Interface edits in a minibinder against a Microbacterium transcriptional regulator

The target was a helix-turn-helix transcriptional regulator from Microbacterium.

Target sequence: MTTESTHSTLAGGDHIDGRHESDLPDLLTIDELSNYLQVSKQTIYYWQKIGTGPKPFKLGKHLRWNKQSVLDWLHELEVA

Starting minibinder sequence: EDEDKTISPRTIKILLKTIEDFMKYIQKLLKKMADGGGVSSDDIKEIKELMAALNELSEQLAKALAKAAAAKS

Predicted starting complex, target first:
């Protein structure tokens, strides 16, 4: 009986994803950042060019943003 | 749905900050030119690109305002 007693895999880490709407990934691509902040990718590229915006880091050849860096930057805008 | 088309206060703050920083950078390059430093074609290109970016940001704001006006009644 292969019923898979669900326990074997922890009941399947369960596809429990109830955090959909408030969950940003810990690491954002430029597309994800553009969508979250509601600014164009071109604007984000210009931020890098002049040294403003949330601080990125490189992952290979690509830019990425830590979620916390984005949130910290946004907080600074709101208190400034 | 329709509310997704309006600019949020957060987005407005982001756009304002971006415009300020782009303008400060352009001002810095123009001051370099005015102080008699050599002005390279790269500096001119950067100014043109940043002015184009500012124009795009202005269009974003104008679109949002037009949508808000259209939805007013």
């Amino acid at each position: 009986m292969t019923t898979e007693s669900t326990h074997s895999t922890l009941a399947g880490g369960d596809h429990i994803d109830g955090r959909h709407e408030s969950d940003l990934p810990d690491l954002l691509t430029i597309d994800e950042l553009s969508n979250y902040l509601q600014v164009s990718k071109q604007t984000i590229y210009y931020w890098q060019k002049i040294g403003t915006g949330p601080k990125p880091f490189k992952l290979g050849k690509h830019l990425r943003w830590n979620k916390q860096s984005v949130l910290d930057w946004l907080h600074e805008l709101e208190v400034a | 749905e329709d509310e997704d088309k309006t600019i949020s206060p957060r987005t407005i703050k982001i756009l304002l900050k971006t415009i300020e920083d782009f303008m400060k950078y352009i001002q810095k390059l123009l001051k370099k030119m005015a102080d008699g430093g050599g002005v390279s074609s790269d500096d001119i290109k950067e100014i043109k690109e940043l002015m184009a970016a500012l124009n795009e940001l202005s269009e974003q704001l104008a679109k949002a305002l037009a949508k808000a006006a259209a939805a007013k009644s």

All structures and binding outcomes were predicted from computed models of the complex, and none was measured.

1. Editing binder Ile14 to Phe and Thr18 to Asn sharply decreased predicted affinity relative to the starting design, which remained the reference. On the binder's first helix, Ile14 had nestled against target Leu37, Trp47, Trp73 and Leu74. Phe14 traded the leucines for target Val39 and Leu77, and binder Arg10 lost its hydrogen bond to target Tyr36. Since Asn18 preserved the threonine's hydrogen bond to target Trp47, the bulky ring seemed the likelier cause, although the edits were not separated.

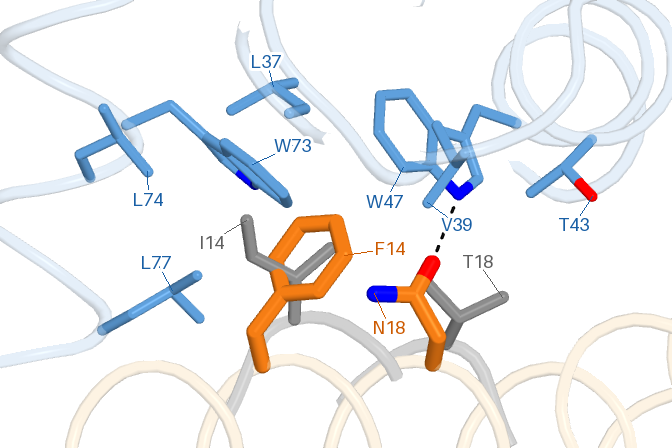
Ile14 to Phe and Thr18 to Asn, with old side chains gray, new ones orange and target residues, including Leu37, Trp47 and Trp73, blue. Here and below, any dashes link polar atoms that lie close in one sampled model; a bond that most other predictions lack is treated as absent in the text.

2. Binder Glu3 to Ala left predicted binding about the same and was not kept. Neither side chain, near the start of the first helix, made lasting contact with the target.

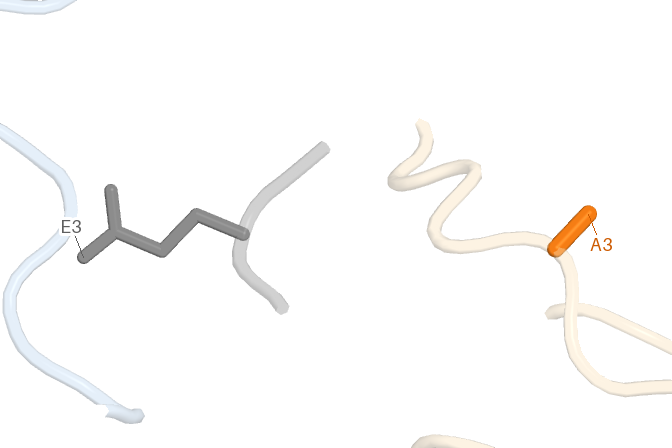
Glu3 to Ala, with the old binder overlaid on the new pose and no target residue close enough to draw.

3. The mutant with Ile7 to Gln and Ala53 to Gln was predicted to bind better and became the reference. Unlike the isoleucine, Gln7 engaged the target, hydrogen-bonding to the backbone of its Tyr36. On the second helix, Gln53 kept the alanine's contact with target Tyr46 and added a hydrogen bond to target Gln42. Together the amides apparently outweighed the loss of binder Phe22's contact with target Trp47 and binder Glu49's salt bridge to target Lys49.

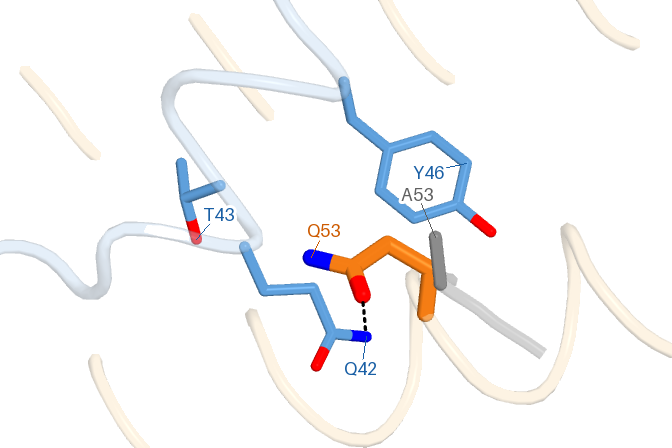
Ala53 to Gln beside target Gln42, Thr43 and Tyr46.

4. Asp21 to Ser with Phe22 to Leu, both on the binder's first helix, was expected to hurt, so the reference stood. Ser21 retained the hydrogen bond to target Thr52 and also touched target Ile50. Phe22 had spanned target Tyr46 and Ile50, whereas Leu22 reached only Ile50. Lost aromatic packing was a possible cause, though this pair alone could not establish it.

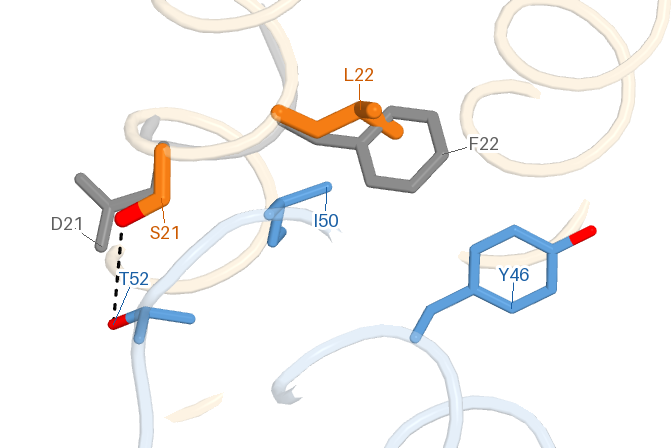
Asp21 to Ser and Phe22 to Leu with target Tyr46, Ile50 and Thr52.

5. With binder Lys13 to Arg, Lys32 to Arg and Gln60 to Glu, predicted affinity increased, and all three edits entered the reference. Glu60, on the second helix, kept the glutamine's hydrogen bonds to target Ser40 and Thr43 and added packing against Val39 and Ser40. A carboxylate plausibly suited these hydroxyl and backbone donors, but its effect was not isolated. Arg13 only grazed target Glu78, whose backbone the lysine had hydrogen-bonded to, and position 32 stayed out of the interface.

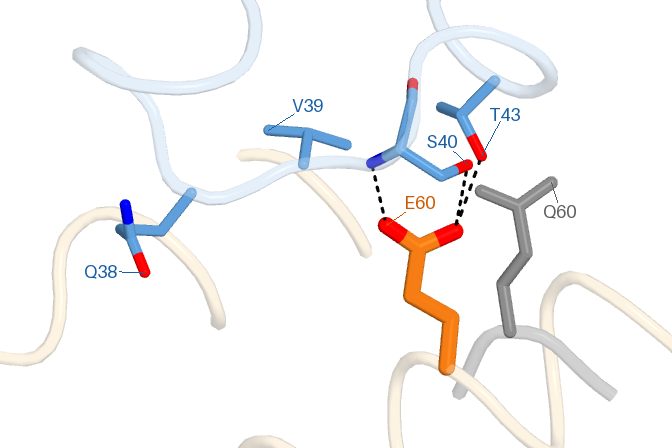
Gln60 to Glu near target Gln38, Val39, Ser40 and Thr43.

6. Binder Glu1 to Asp and Phe22 to Met made little difference to predicted affinity and were dropped. Position 1 had no stable partner. Met22 lay against target Tyr46, whereas Phe22 in this reference lay against Ile50, suggesting that a flexible nonpolar chain could substitute for the ring.

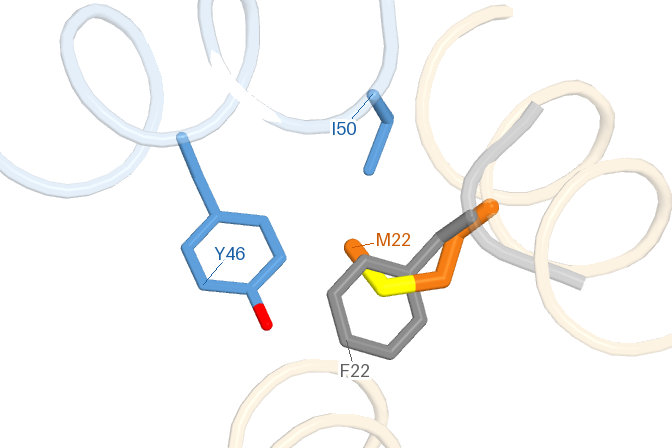
Phe22 to Met with target Tyr46 and Ile50.

7. The Glu46 to Asp mutant was expected to be a weaker binder and was set aside. From the binder's second helix, Glu46 had formed a salt bridge with target Lys49, which the shorter aspartate did not maintain. Lost reach may have contributed, but the contacts did not show whether the cost came from the missing bridge or from aspartate itself, which is poorly suited to helices.

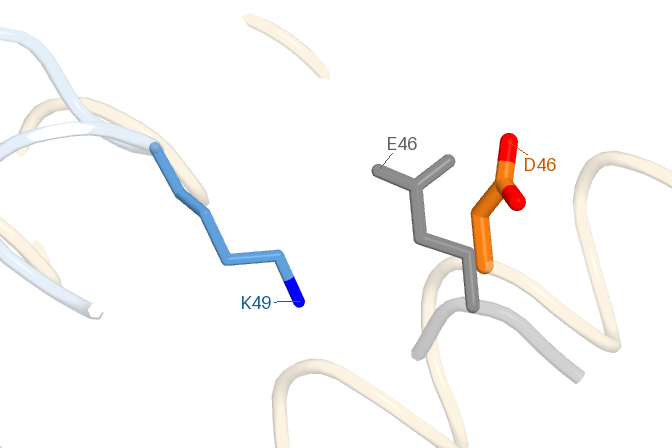
Glu46 to Asp beside target Lys49.

8. Combining binder Asp21 to Ser with Glu56 to Ala was expected neither to help nor to hurt, and the reference stayed. Serine again preserved the hydrogen bond to target Thr52, while position 56 only brushed target Gln42 before and after. This pointed to Leu22 as the likelier liability in mutant 4.

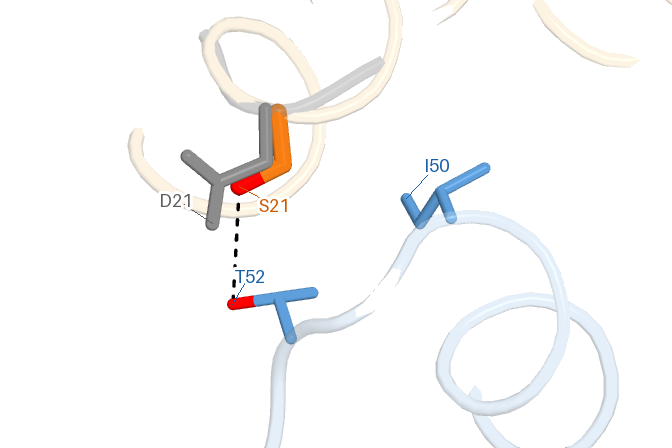
Asp21 to Ser with target Ile50 and Thr52.

9. Thr18 to Ser with Glu60 to Gly made the design less likely to bind, by the model, and neither edit was kept. Binder Ser18 still hydrogen-bonded to target Trp47, but Gly60 gave up all of the glutamate's contacts with target Val39, Ser40 and Thr43. Binder Thr11 also lost its bond to the backbone of target Leu37. The glycine, which can also loosen a helix, was the more probable cause.

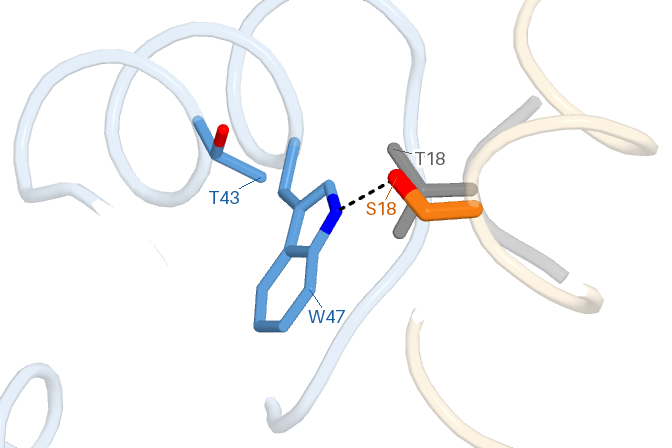
Thr18 to Ser near target Thr43 and Trp47.

10. The mutant carrying Tyr25 to His and Glu46 to Ala was predicted to bind about as well as the reference, which was retained. On the first helix, His25 kept contact with target Ile50 but not Lys49, and Ala46 gave up the salt bridge. New contacts from binder Gln53 to target Lys49 and binder Glu56 to target Tyr46 may have compensated. The bridge thus appeared dispensable here, making its loss an incomplete explanation for mutant 7.

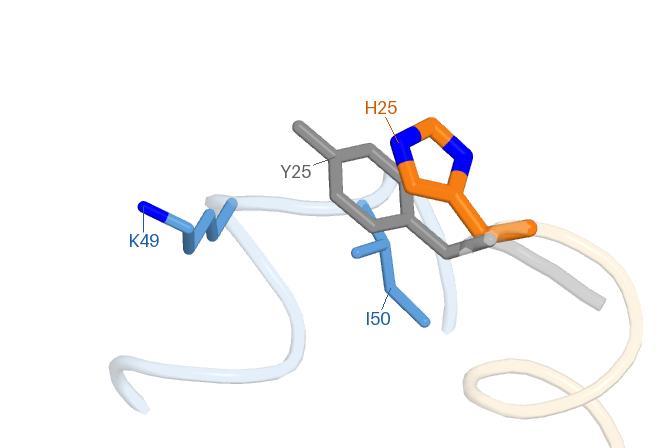
Tyr25 to His beside target Lys49 and Ile50.

11. Binder Leu50 to Phe decreased predicted affinity and was discarded. The leucine, on the second helix, had only skimmed target Lys49. The ring rested against target Tyr46 and Ile50, while binder Glu46 lost its salt bridge. Added bulk may have disturbed the neighboring polar groups more than the new packing could repay.

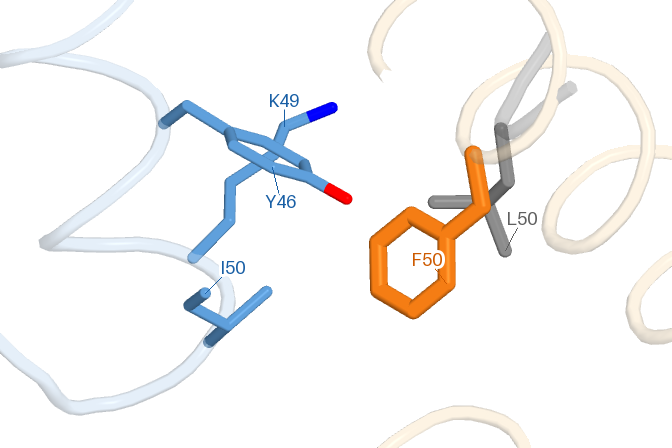
Leu50 to Phe with target Tyr46, Lys49 and Ile50.

12. With Thr11 to Ser and Ile14 to Tyr, the design was predicted to bind far worse, and the reference stood. Binder Ser11 lost the threonine's hydrogen bond to the backbone of target Leu37, and Tyr14 lost the isoleucine's contacts with target Val39 and Trp47. As in mutant 1, binder Arg10 no longer bonded to target Tyr36. Both results suggested that this hydrophobic patch accommodated an aromatic ring poorly, although position 14 was never edited alone.

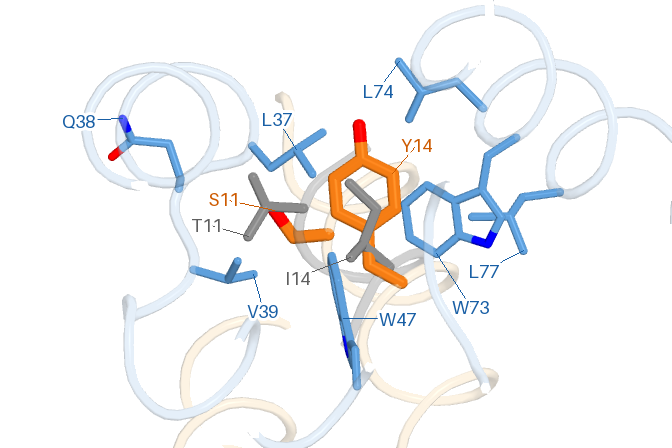
Ile14 to Tyr and Thr11 to Ser among target residues including Leu37, Gln38, Trp47 and Trp73.

13. Binder Thr11 to Tyr was expected to hurt and was not adopted. Its hydrogen bond moved along the target backbone from Leu37 to Gln38, and the binder shifted on the target. Despite some new contacts, binder Leu57 left target Thr43, binder Glu60 released the backbone of target Ser40, and the Glu46 salt bridge opened. The larger side chain probably could not fit without displacing the second helix.

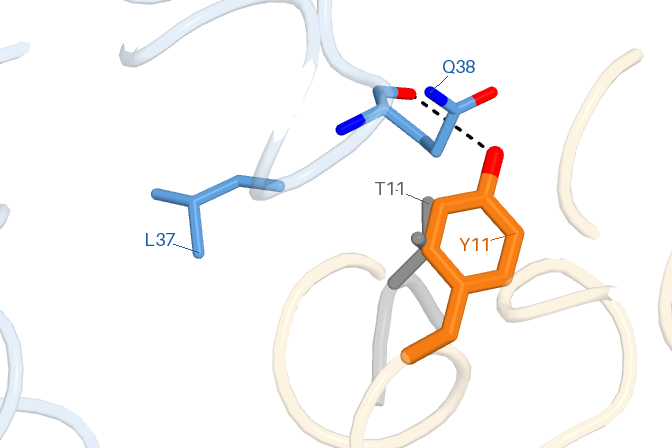
Thr11 to Tyr beside target Leu37 and Gln38.

14. The Leu50 to Ser mutant was expected to be a stronger binder and became the reference. Where leucine had made glancing contact with target Lys49, serine formed a hydrogen bond. Binder Gln53 also bonded to that lysine, while binder Glu56 and Leu57 engaged target Tyr46. Taken with the phenylalanine result, this suggested that a small polar residue suited the lysine's charged tip and left room for its neighbors.

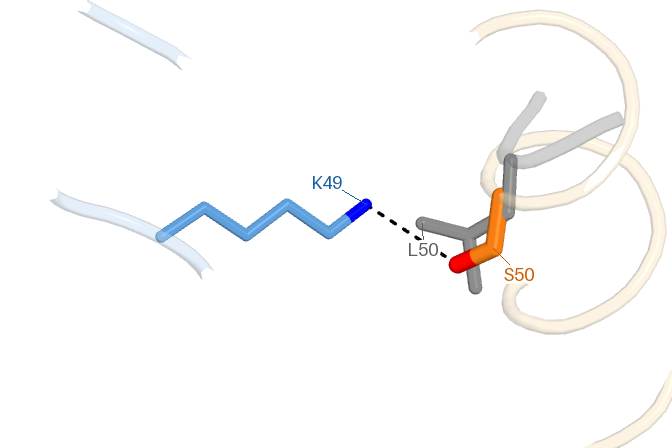
Leu50 to Ser beside target Lys49.

15. Binder Glu3 to Ala, now made in the new reference, again had no appreciable effect on predicted affinity and was left out. It removed only a marginal contact with target Arg19.

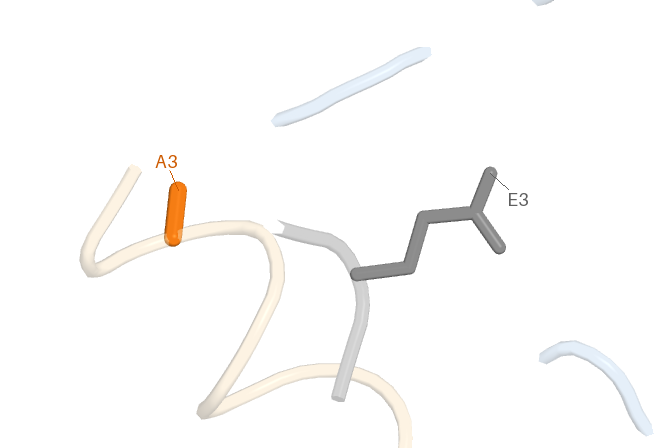
Glu3 to Ala, with the old binder superimposed on the new pose and no target residue within drawing range.

16. Binder Lys48 to Gln was predicted to be neutral for binding, and the reference was unchanged. Neither residue at this second-helix position held a contact with the target.

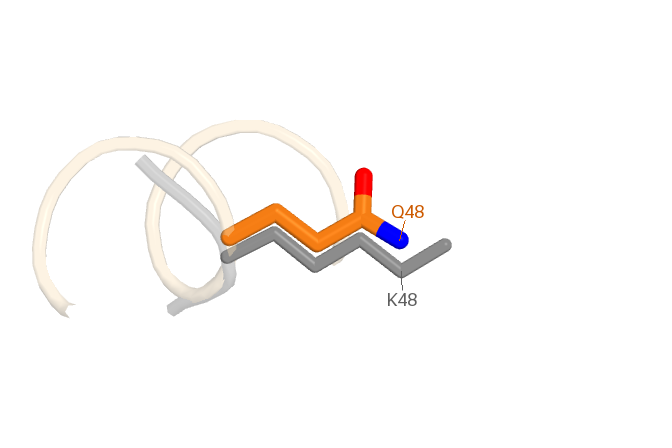
Lys48 to Gln, with no target residue near enough to show.

17. Glu3 to Ala, Thr6 to Arg and Lys45 to Ala together left the binder's predicted affinity about level and were not carried forward. None of the new side chains settled against the target, which probably explained why the altered charges mattered so little.

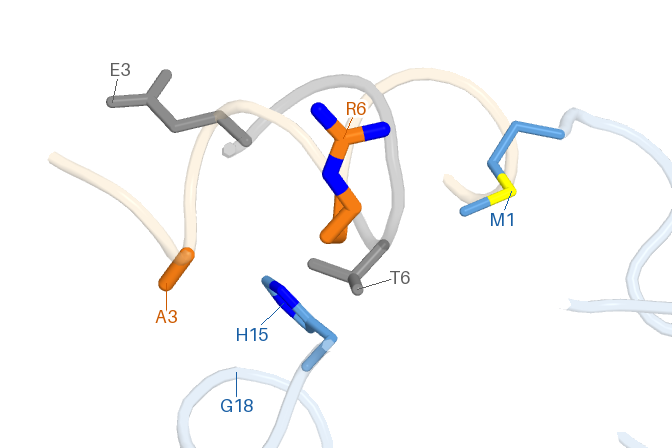
Glu3 to Ala and Thr6 to Arg near target Met1, His15 and Gly18, with the old binder overlaid on the new pose.

18. The mutant with Gln27 to Gly and Ala64 to Asn was about as likely to bind, by the model, and did not replace the reference. Binder position 27 remained outside the interface, and Asn64 gained only a faint contact with target Gln38.

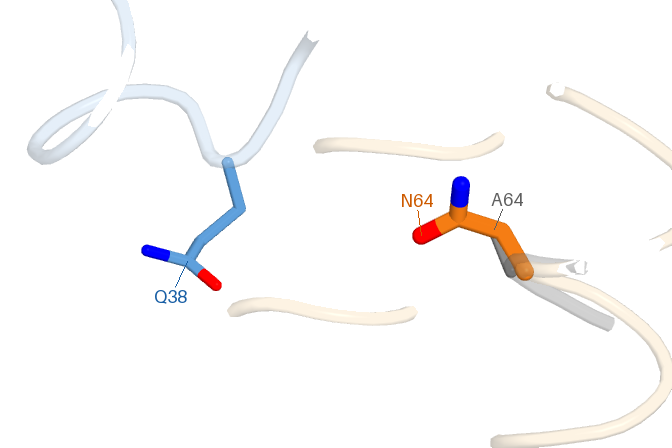
Ala64 to Asn near target Gln38.

19. Binder Glu3 to Leu, Glu56 to Gln and Glu60 to Gln decreased predicted affinity and were rejected. Leu3 lost the marginal contact with target Arg19. Gln56 still hydrogen-bonded to target Tyr46 but no longer to Gln42, and Gln60 kept its hydrogen bonds while losing packing against target Ser40. As in mutant 5, the result was consistent with a preference for glutamate at position 60, without isolating it.

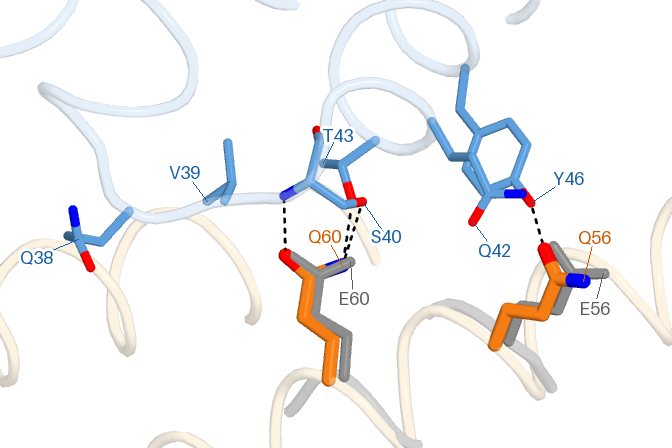
Glu60 to Gln and Glu56 to Gln with target residues including Ser40, Gln42, Thr43 and Tyr46.

The best design overall was mutant 14, which carried Ile7 to Gln, Lys13 to Arg, Lys32 to Arg, Leu50 to Ser, Ala53 to Gln and Gln60 to Glu. It was predicted to bind far better than the starting design, and its interface was modeled with confidence.

Final sequence: EDEDKTQSPRTIRILLKTIEDFMKYIQKLLKRMADGGGVSSDDIKEIKESMAQLNELSEELAKALAKAAAAKS

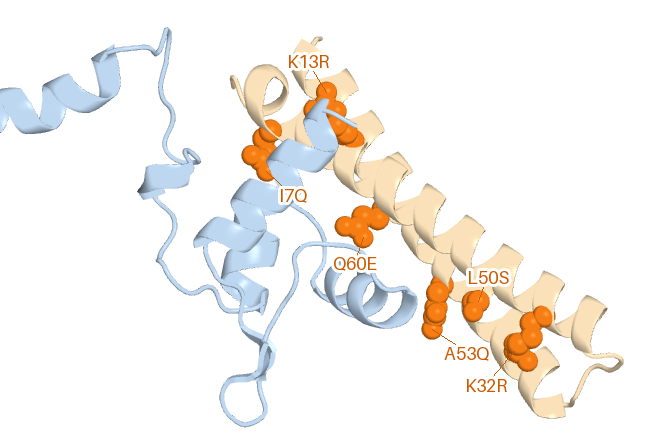
The whole final complex, with the target pale blue, the binder pale orange and side chains that differ from the start as orange spheres.

On the binder's first helix, the predictions favored keeping a branched aliphatic residue, Ile14, against target Leu37, Trp47, Trp73 and Leu74. Around it, binder Arg10, Thr11, Thr18 and Asp21 supplied hydrogen bonds to target Tyr36, the Leu37 backbone, Trp47 and Thr52, respectively, with serine also tolerated at 21. Phenylalanine or methionine suited binder position 22, beside target Tyr46 and Ile50.

On the second helix, the predictions mainly favored polar partners: a small hydroxyl at position 50 for target Lys49, glutamine at 53 for target Tyr46 and Lys49, and glutamate at 60 for target Ser40 and Thr43. Of these, only the serine's benefit was shown by a single edit. The predictions argued against aromatic rings at binder positions 11, 14 and 50, aspartate at 46 and, less certainly, leucine at 22 and loss of the carboxylate at 60. Edits confined to positions with little or no target contact left predicted binding essentially unchanged.